The starting design was a 115-residue nanobody against an HTH arsR-type domain-containing protein from Pyrodictium occultum. All structures and binding effects here come from computation rather than measurement. Residues are numbered sequentially along each chain, not by an antibody scheme.

Target sequence: MVVMEVIFVEEHPLRARILQLLREHGAVYYSELLRSLEASRATLSWHLYVLLREGRVGAIRYRRYTIYYLRGRELEAVRSIAGRDRLFCSVLRDLAAGARPEEVAARYGISVRGLEGLRELARRLRGRLDEVCGEEQNVGE

Starting nanobody: EVQLVESGGGLVQAGESLRLSCAASGSISSVNYWGWYRQPPGKQREGVAAIFWNGDIEYAESVKGRFAISKANAKNTVYLQMNSLRPEDTAVYYCKVIYGEDAYWGQGTQVTVSS

In silico complex, binder last:
């Protein structure tokens, strides 16, 4: 359903708070947003949809998580996620090198659905992953 | 910082056309979102037309078929072609731009449609 009434007249305080959390942390998981904000799932999901449509926020899936970040600050987002999950950079590098999602899924024990959006993120950053993930060391991994 | 300059408003008679322009200035490379909004007398501001970051275009039902939004990326300018104007289109028209993570609003331009 396409409804122009949802073209987003006012800057809602909840959206301002979402943007602030993303600035502070680089990337924030959906469950963390839900816990940090006094809002129902429906209300939070609506405001995230608005931010996604406006191009202010991006989303990826990783494992079973949905993770949000500020569009234009993808390197900060990768740094944040990599600090929490030490395989994340390897997953991104494989996708950036052209590995199929099925291969990556099998290699890391992640469902194909748990990689949604990661290939596009990896493509956007392929020449810059070393800035946030460090140089790859390919010795007997 | 982004500044928005709206132009093209005025007084017209029902059935006539106007073309609004909104130019974004400052050190910007690309705009994520262009929107036109309006505030009729005594009413809340409402959405009119938008170009989303993925290129999708949407219109308020009340203006479909009469208004057309377009942009010129080289000029960082969005346009609203308003045809077959009606008295109920009378409002202050605003443009909204999203650049990076921030939203910016123009100061508005008055459109008055007499019967």
């Amino acid at each position: 359903m396409v409804v122009m009434e949802v073209i987003f007249v006012e800057e809602h305080p909840l959206r301002a708070r979402i943007l602030q959390l993303l600035r502070e942390h680089g990337a924030v998981y959906y469950s963390e947003l839900l816990r940090s904000l006094e809002a129902s799932r429906a209300t939070l999901s609506w405001h995230l949809y608005v931010l996604l449509r406006e191009g202010r926020v991006g989303a990826i899936r990783y494992r079973r998580y949905t993770i949000y970040y500020l569009r234009g600050r993808e390197l900060e987002a990768v740094r944040s996620i990599a600090g929490r999950d030490r395989l994340f950079c390897s997953v991104l590098r494989d996708l950036a090198a052209g590995a199929r999602p099925e291969e990556v899924a099998a290699r890391y024990g992640i469902s194909v659905r748990g990689l949604e959006g990661l290939r596009e993120l990896a493509r956007r950053l392929r020449g810059r992953l070393d800035e946030v993930c460090g140089e790859e060391q390919n010795v007997g991994e | 910082e982004v500044q928005l300059v709206e132009s093209g408003g005025g007084l017209v008679q029902a059935g006539e056309s106007l073309r609004l322009s909104c130019a974004a200035s400052g050190s910007i490379s690309s705009v994520n979102y262009w929107g036109w909004y309006r505030q009729p007398p005594g009413k809340q501001r409402e959405g009119v037309a938008a170009i989303f970051w993925n290129g999708d275009i949407e219109y308020a039902e009340s203006v479909k078929g009469r208004f057309a939004i377009s942009k010129a990326n080289a000029k960082n300018t969005v346009y609203l072609q308003m045809n077959s104007l009606r008295p109920e289109d009378t409002a202050v028209y605003y443009c909204k731009v999203i650049y990076g993570e921030d939203a910016y609003w123009g100061q508005g331009t008055q459109v008055t449609v007499s019967s």

The nanobody's framework lay against the target's I7–V9 loop through Y37, R45 and W105. Its CDR1 and CDR2 covered target residues L52 to G55, with binder E58 forming a salt bridge to target R53. In CDR3, K96 paired with target E54, I98 rested on target E54 and R56, and E101 paired with target R23 and R73.

## Trial 1: N32Y+E58I

N32 in CDR1 had hydrogen-bonded to the target's G55 backbone, while E58 in CDR2 touched target V2 and M4 and paired with R53. Predicted binding was much weaker with these substitutions, and no reliable pose emerged. Losing either polar interaction could have been responsible.

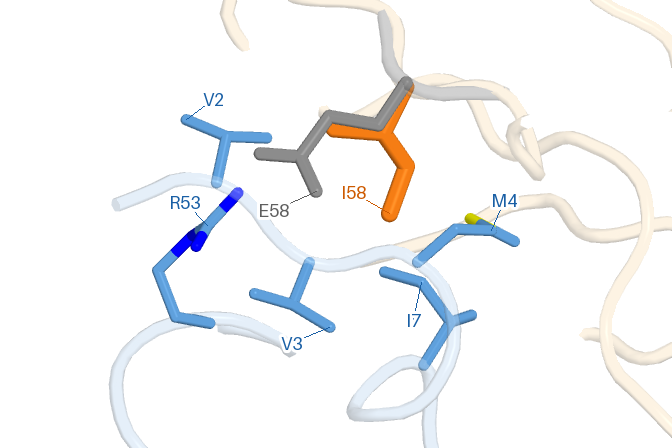
E58I laid onto the earlier pose near target M4, I7 and R53, with the old side chain gray, the new one orange and target residues blue. Each close-up shows one of several predicted models, with close polar atoms joined by dashes; the text follows the consensus of the predictions, so the two can differ.

## Trial 2: Y33F+W53Y

Y33 in CDR1 had rested on target E54. W53 in CDR2 had touched target R53, G55 and R71 and hydrogen-bonded to the L52 backbone. The predicted effect was positive, and this design became the current lead. F33 kept the E54 contact. Y53 stayed against G55 and R71, made a backbone-to-backbone hydrogen bond with R53 and added a hydrogen bond to R71. That extra bond may have helped, though neither substitution was tested alone.

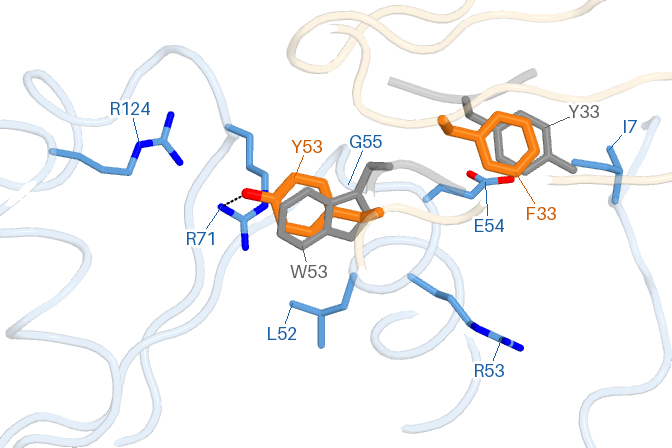
W53Y and Y33F with target R53, E54, G55 and R71.

## Trial 3: I98E

I98 in CDR3 had lain against target E54 and R56. By the model, the glutamate variant was far less likely to bind, and it could not be placed with confidence. Although glutamate might have paired with R56, it probably brought a negative charge too close to E54.

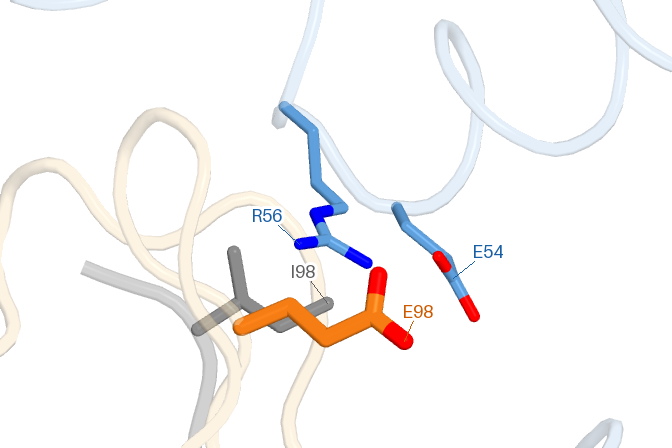
I98E laid onto the earlier pose beside target E54 and R56.

## Trial 4: Y53W+E58N

This trial restored tryptophan where Y53 hydrogen-bonded to target R71, and removed the charge with which E58 bridged to target R53. Together the substitutions were predicted to diminish binding sharply. W53 kept the packing and backbone bond but lacked the bond to R71, while N58 only touched target I7. Binder Y37 and R45 also lost target V9. The two missing polar links plausibly shared the blame.

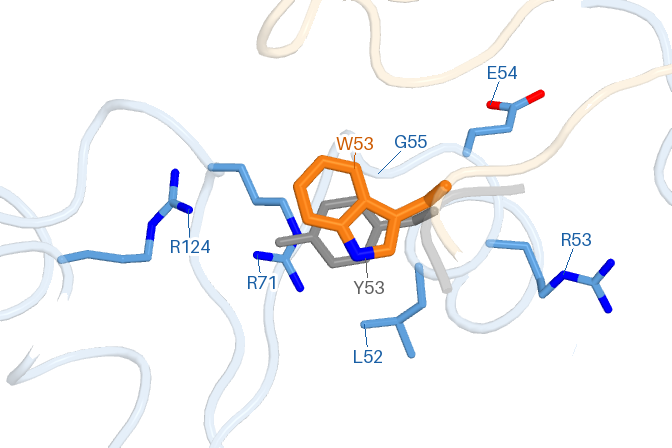
Y53W among target R53, G55 and R71.

## Trial 5: Y53P+D56S

Y53 had been bonded to target R53 and R71, and D56, also in CDR2, had formed a second salt bridge to R53. Predicted binding was weaker. P53 touched only target E54, S56 scarcely reached R53, and binder E58 came near the like-charged target E5. Proline has neither a backbone NH nor a hydroxyl, and serine has no charge, so both may have loosened CDR2's hold.

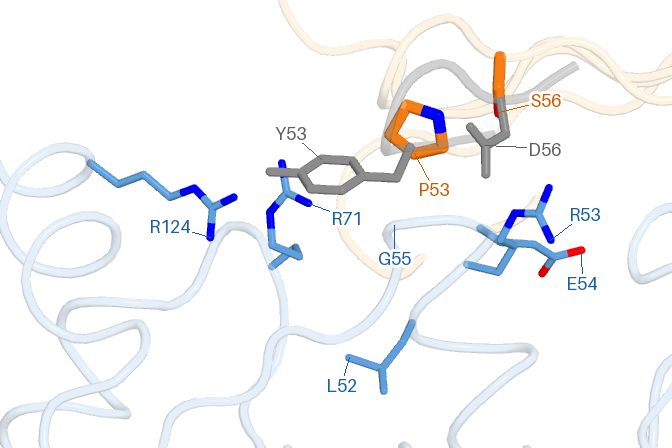
Y53P and D56S near target R53, E54 and R71.

## Trial 6: G100Y+D102L

Both CDR3 residues had made only glancing contacts, G100 with target G55, R56 and R71, and D102 with target R23 and R56. The pair was predicted to boost binding and was carried into the current lead. Y100 lay against target R71 and G72, while L102 just brushed R56. Binder R45 gained a salt bridge to target E10 and binder A50 reached F8, although framework contacts with I7 and V9 were lost. The ring's new packing was a plausible source of the gain, but the leucine may have contributed.

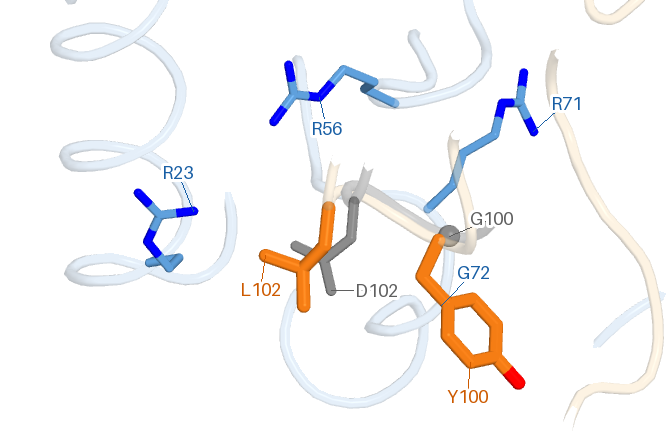
G100Y and D102L with target R23, R56, R71 and G72.

## Trial 7: L102F

L102 had only grazed target R56. Phenylalanine left predicted binding about the same, so leucine stayed. F102 skimmed target R56 and R73, and binder E101 gained a salt bridge to R23, while packing on target F8 and E10 was lost. Position 102 seemed too peripheral for a ring to matter.

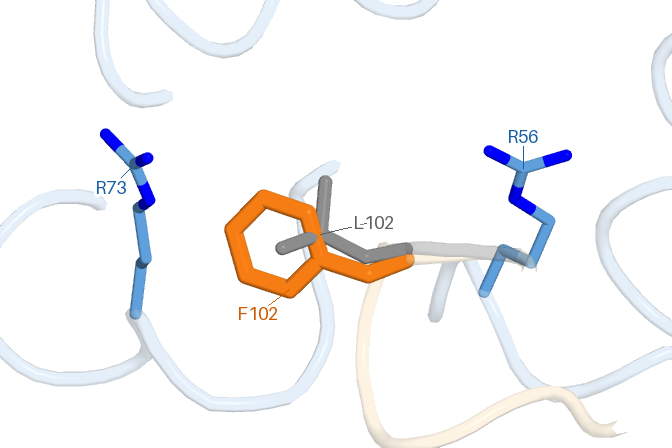
L102F near target R56 and R73.

## Trial 8: I98Y

I98 still sat against target E54 and R56, with no polar group on its side chain. With tyrosine there, the design was more likely to bind, by the model, and became the current lead. Y98 kept both contacts and added a hydrogen bond to R56. The pose shifted: binder Y37 regained target I7, V9 and a hydrogen bond to the F8 backbone, while the R45 link to E10 and the A50 contact with F8 disappeared. A neutral ring with a polar tip appeared to suit this pair of opposite charges.

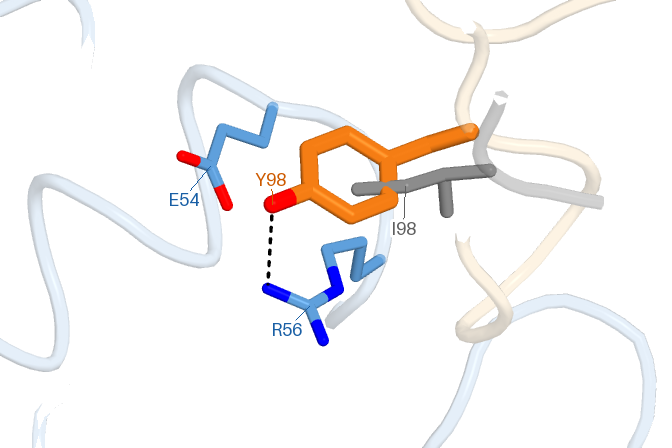
I98Y against target E54 and R56.

## Trial 9: Y98N

Asparagine replaced the ring that spanned target E54 and R56 and hydrogen-bonded to the latter. The predicted effect was negative. N98 touched R56 and bonded to the E54 backbone instead. Binder K96 traded its hydrogen bond to the target's F8 backbone for a salt bridge with E54. A small polar group apparently could not make up for tyrosine's reach and surface.

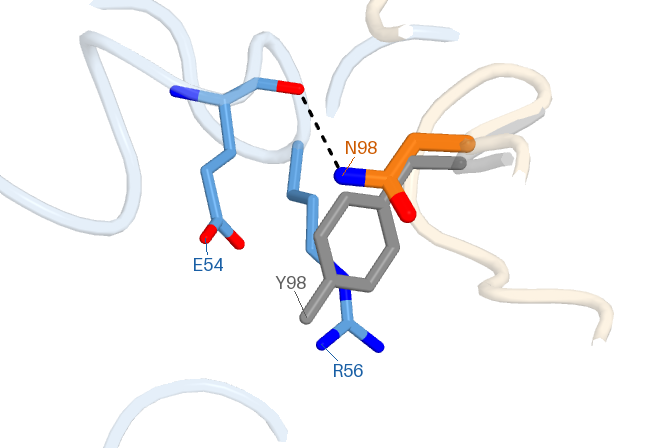
Y98N beside target E54 and R56.

## Trial 10: F33N+Y98I

Both rings had pressed on target E54, and Y98 had also bonded to R56. Predicted binding was far weaker. N33 and I98 kept the packing contacts, but the bond to R56 was gone, as was binder K96's bond to target F8. Since isoleucine at 98 had trailed tyrosine by less in trial 8, losing the ring at 33 probably added to the cost.

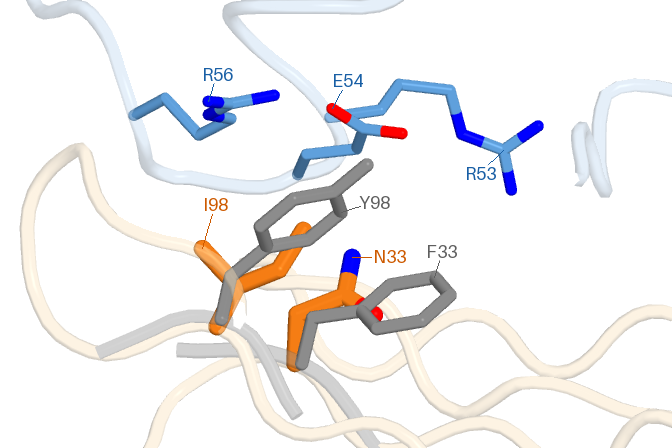
Y98I and F33N around target R53, E54 and R56.

## Trial 11: Y98I+Y100G

This trial returned two CDR3 positions to their starting residues, removing Y98 from target E54 and R56 and Y100 from target R71 and G72. It was predicted to diminish binding. I98 packed without a hydrogen bond, and G100 hardly met the target. Binder K96 switched from target F8 to E54, and binder E101 added contacts with R56 and the R71 backbone. The change at 98 could explain the decline by itself, leaving the share of position 100 uncertain.

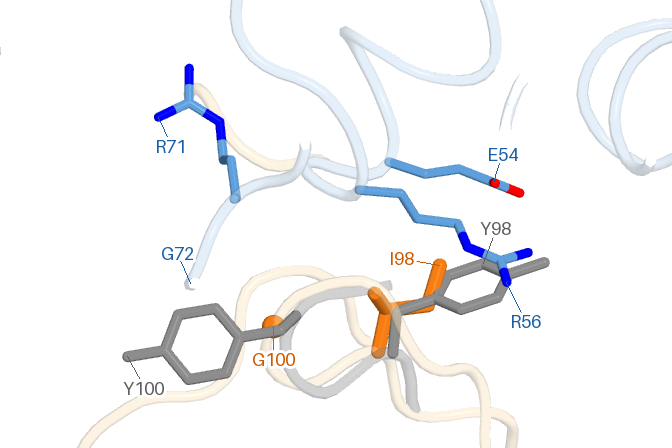
Y98I and Y100G with target E54, R56, R71 and G72.

## Trial 12: L102W

In the current lead, L102 had no consistent contact with the target. The predicted effect of tryptophan was neutral, and it was not kept. W102 did reach target R23, but a contact at the rim evidently added little.

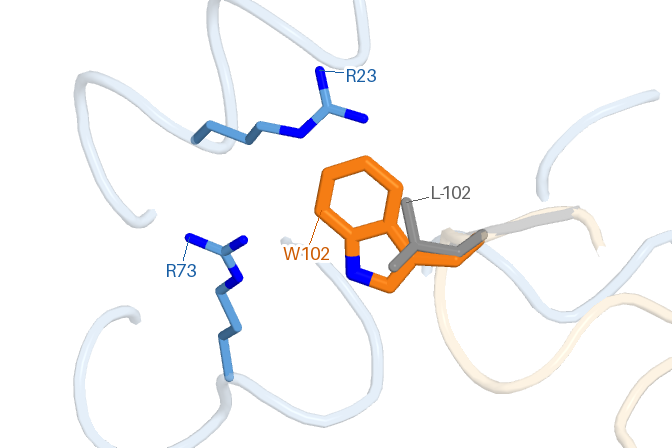
L102W near target R23 and R73.

## Trial 13: Y98W

Tryptophan took the place of the tyrosine lying on target E54 and R56. The model made this variant much less likely to bind. W98 touched both residues but hydrogen-bonded to E54 rather than R56, and binder Y37 lost its hold on target I7 and F8. The bulkier ring may have pried the framework away from that loop.

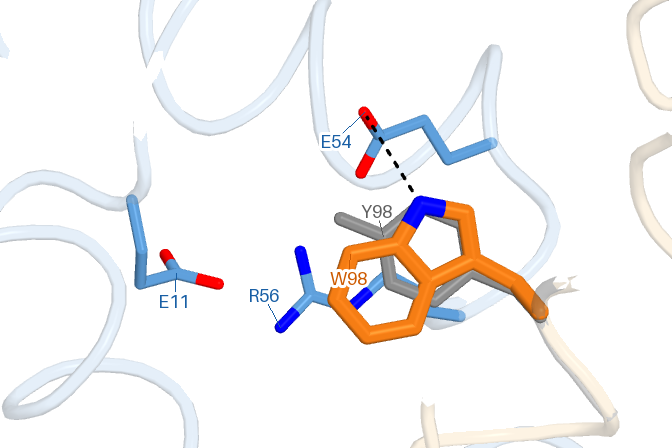
Y98W with target E11, E54 and R56.

## Trial 14: E58M+Y98Q

E58 had touched target V6 and I7 and paired with R53, while Y98 covered target E54 and R56. The predicted effect was strongly negative. M58 kept the packing and added target E5, but could form no salt bridge, and Q98 touched only R56. Binder Y53 also lost both hydrogen bonds, and Y37 no longer packed on target F8. Either substitution could have unsettled the interface.

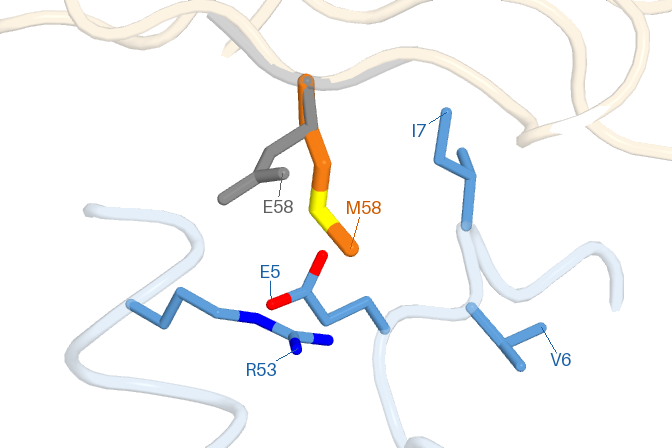
E58M near target E5, V6, I7 and R53, with the old binder laid onto the new pose.

## Trial 15: F52T+E101V

F52 in CDR2 had leaned on target R53. E101 in CDR3 had paired with target R23 and R73, touched L70 and bonded to R56 through its backbone. Predicted binding was drastically weaker, with no dependable pose. Valine could not pair with the arginines and threonine offered no ring, but the two losses could not be separated.

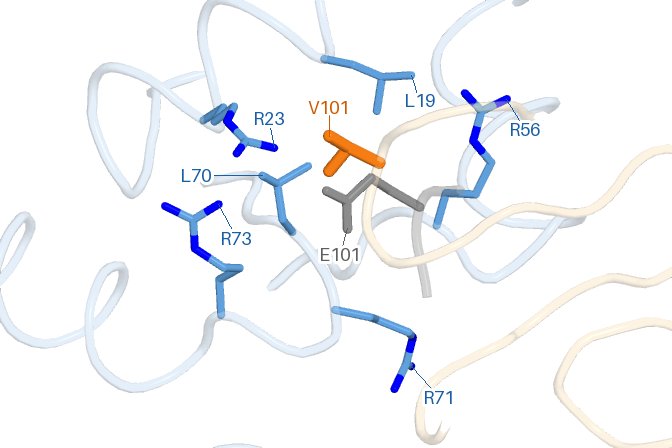
E101V among target R23, R56, L70 and R73.

## Trial 16: Y98L

Leucine was tried where Y98 packed on target E54 and R56 and bonded to R56. By the model, the result was less likely to bind. L98 preserved the packing without the hydrogen bond. Binder N32 gained a bond to the E54 backbone, while binder K96 lost its bond to F8. As with isoleucine, hydrophobic contact alone seemed to fall short.

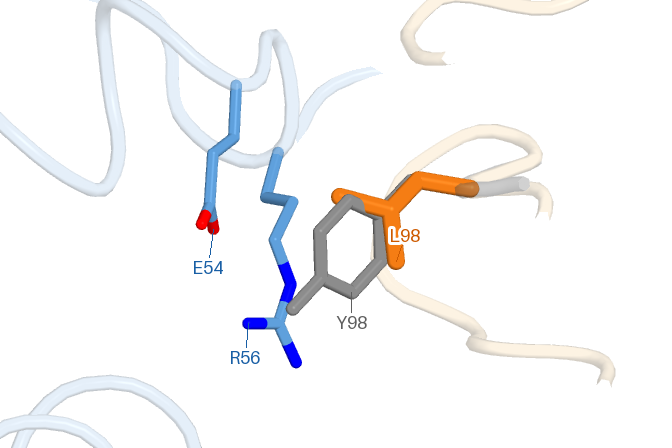
Y98L against target E54 and R56.

## Trial 17: Y98S

This substitution kept a hydroxyl but removed the ring that had covered target E54 and R56. It was predicted to diminish binding. S98 touched only R56, and the pose moved. Binder K96 paired with E54 but came close to the like-charged R56, and binder Y37 and A50 lost contacts along target I7–V9. The hydroxyl probably needed the ring to position it and fill the space.

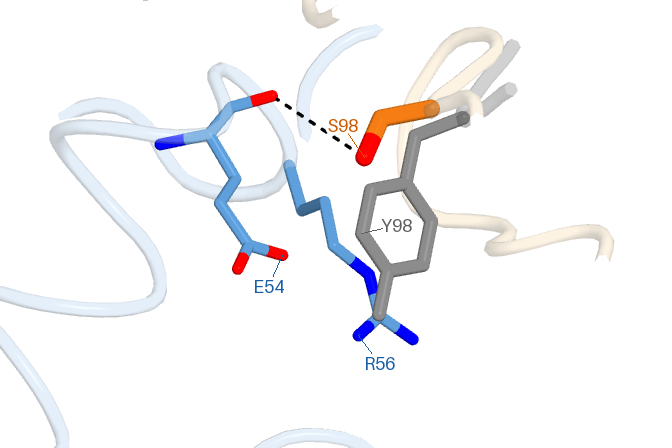
Y98S beside target E54 and R56.

## Trial 18: F52D

F52 had packed against target R53, near the acidic binder residues D56 and E58. The predicted effect of aspartate was strongly negative. D52 formed its own salt bridge to R53, but D56 lost its bridge, E58 no longer packed on R53 and binder Y37 left target I7. A third acid probably competed for one arginine while giving up useful aromatic surface.

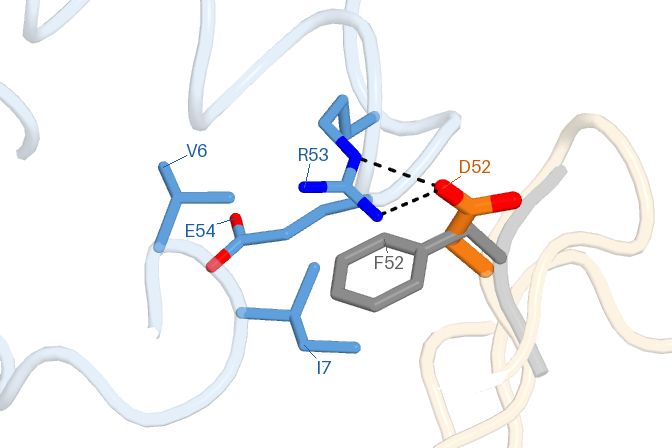
F52D with target V6, I7, R53 and E54.

## The final design

The best design came from trial 8 and carried Y33F+W53Y+I98Y+G100Y+D102L. Its predicted binding was much stronger than that of the start, and its interface was modelled with confidence.

Final nanobody: EVQLVESGGGLVQAGESLRLSCAASGSISSVNFWGWYRQPPGKQREGVAAIFYNGDIEYAESVKGRFAISKANAKNTVYLQMNSLRPEDTAVYYCKVYYYELAYWGQGTQVTVSS

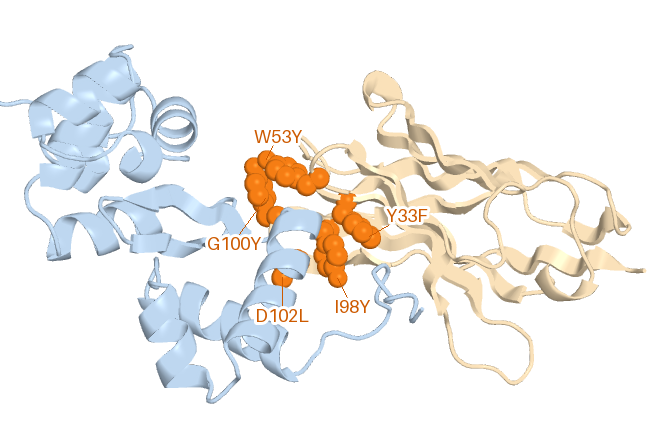
The final complex, with the target pale blue, the binder pale orange and side chains that differ from the start as orange spheres.

## What the target wants from a binder

The predictions favored aromatic rings laid over the target's charged side chains, flanked by acids paired with its arginines. The clearest preference was tyrosine at binder position 98, covering target E54 and R56 and hydrogen-bonding to R56. Smaller or aliphatic residues did less well there, and glutamate and tryptophan did much worse. Phenylalanine at 52 was strongly preferred to aspartate against target R53.

Evidence from paired substitutions was less direct. It favored a ring at binder position 33 against target E54, tyrosines at 53 and 100 around target R71, D56 and E58 paired with target R53, and E101 paired with target R23 and R73. Binder N32's bond to the G55 backbone and Y37's hold on target I7–V9 also looked worth preserving, while position 102 accepted leucine, phenylalanine or tryptophan about equally.

The changes to avoid, by the model, were removing the established salt bridges, crowding more acid around target R53 or E54, and trading the interface rings for small side chains.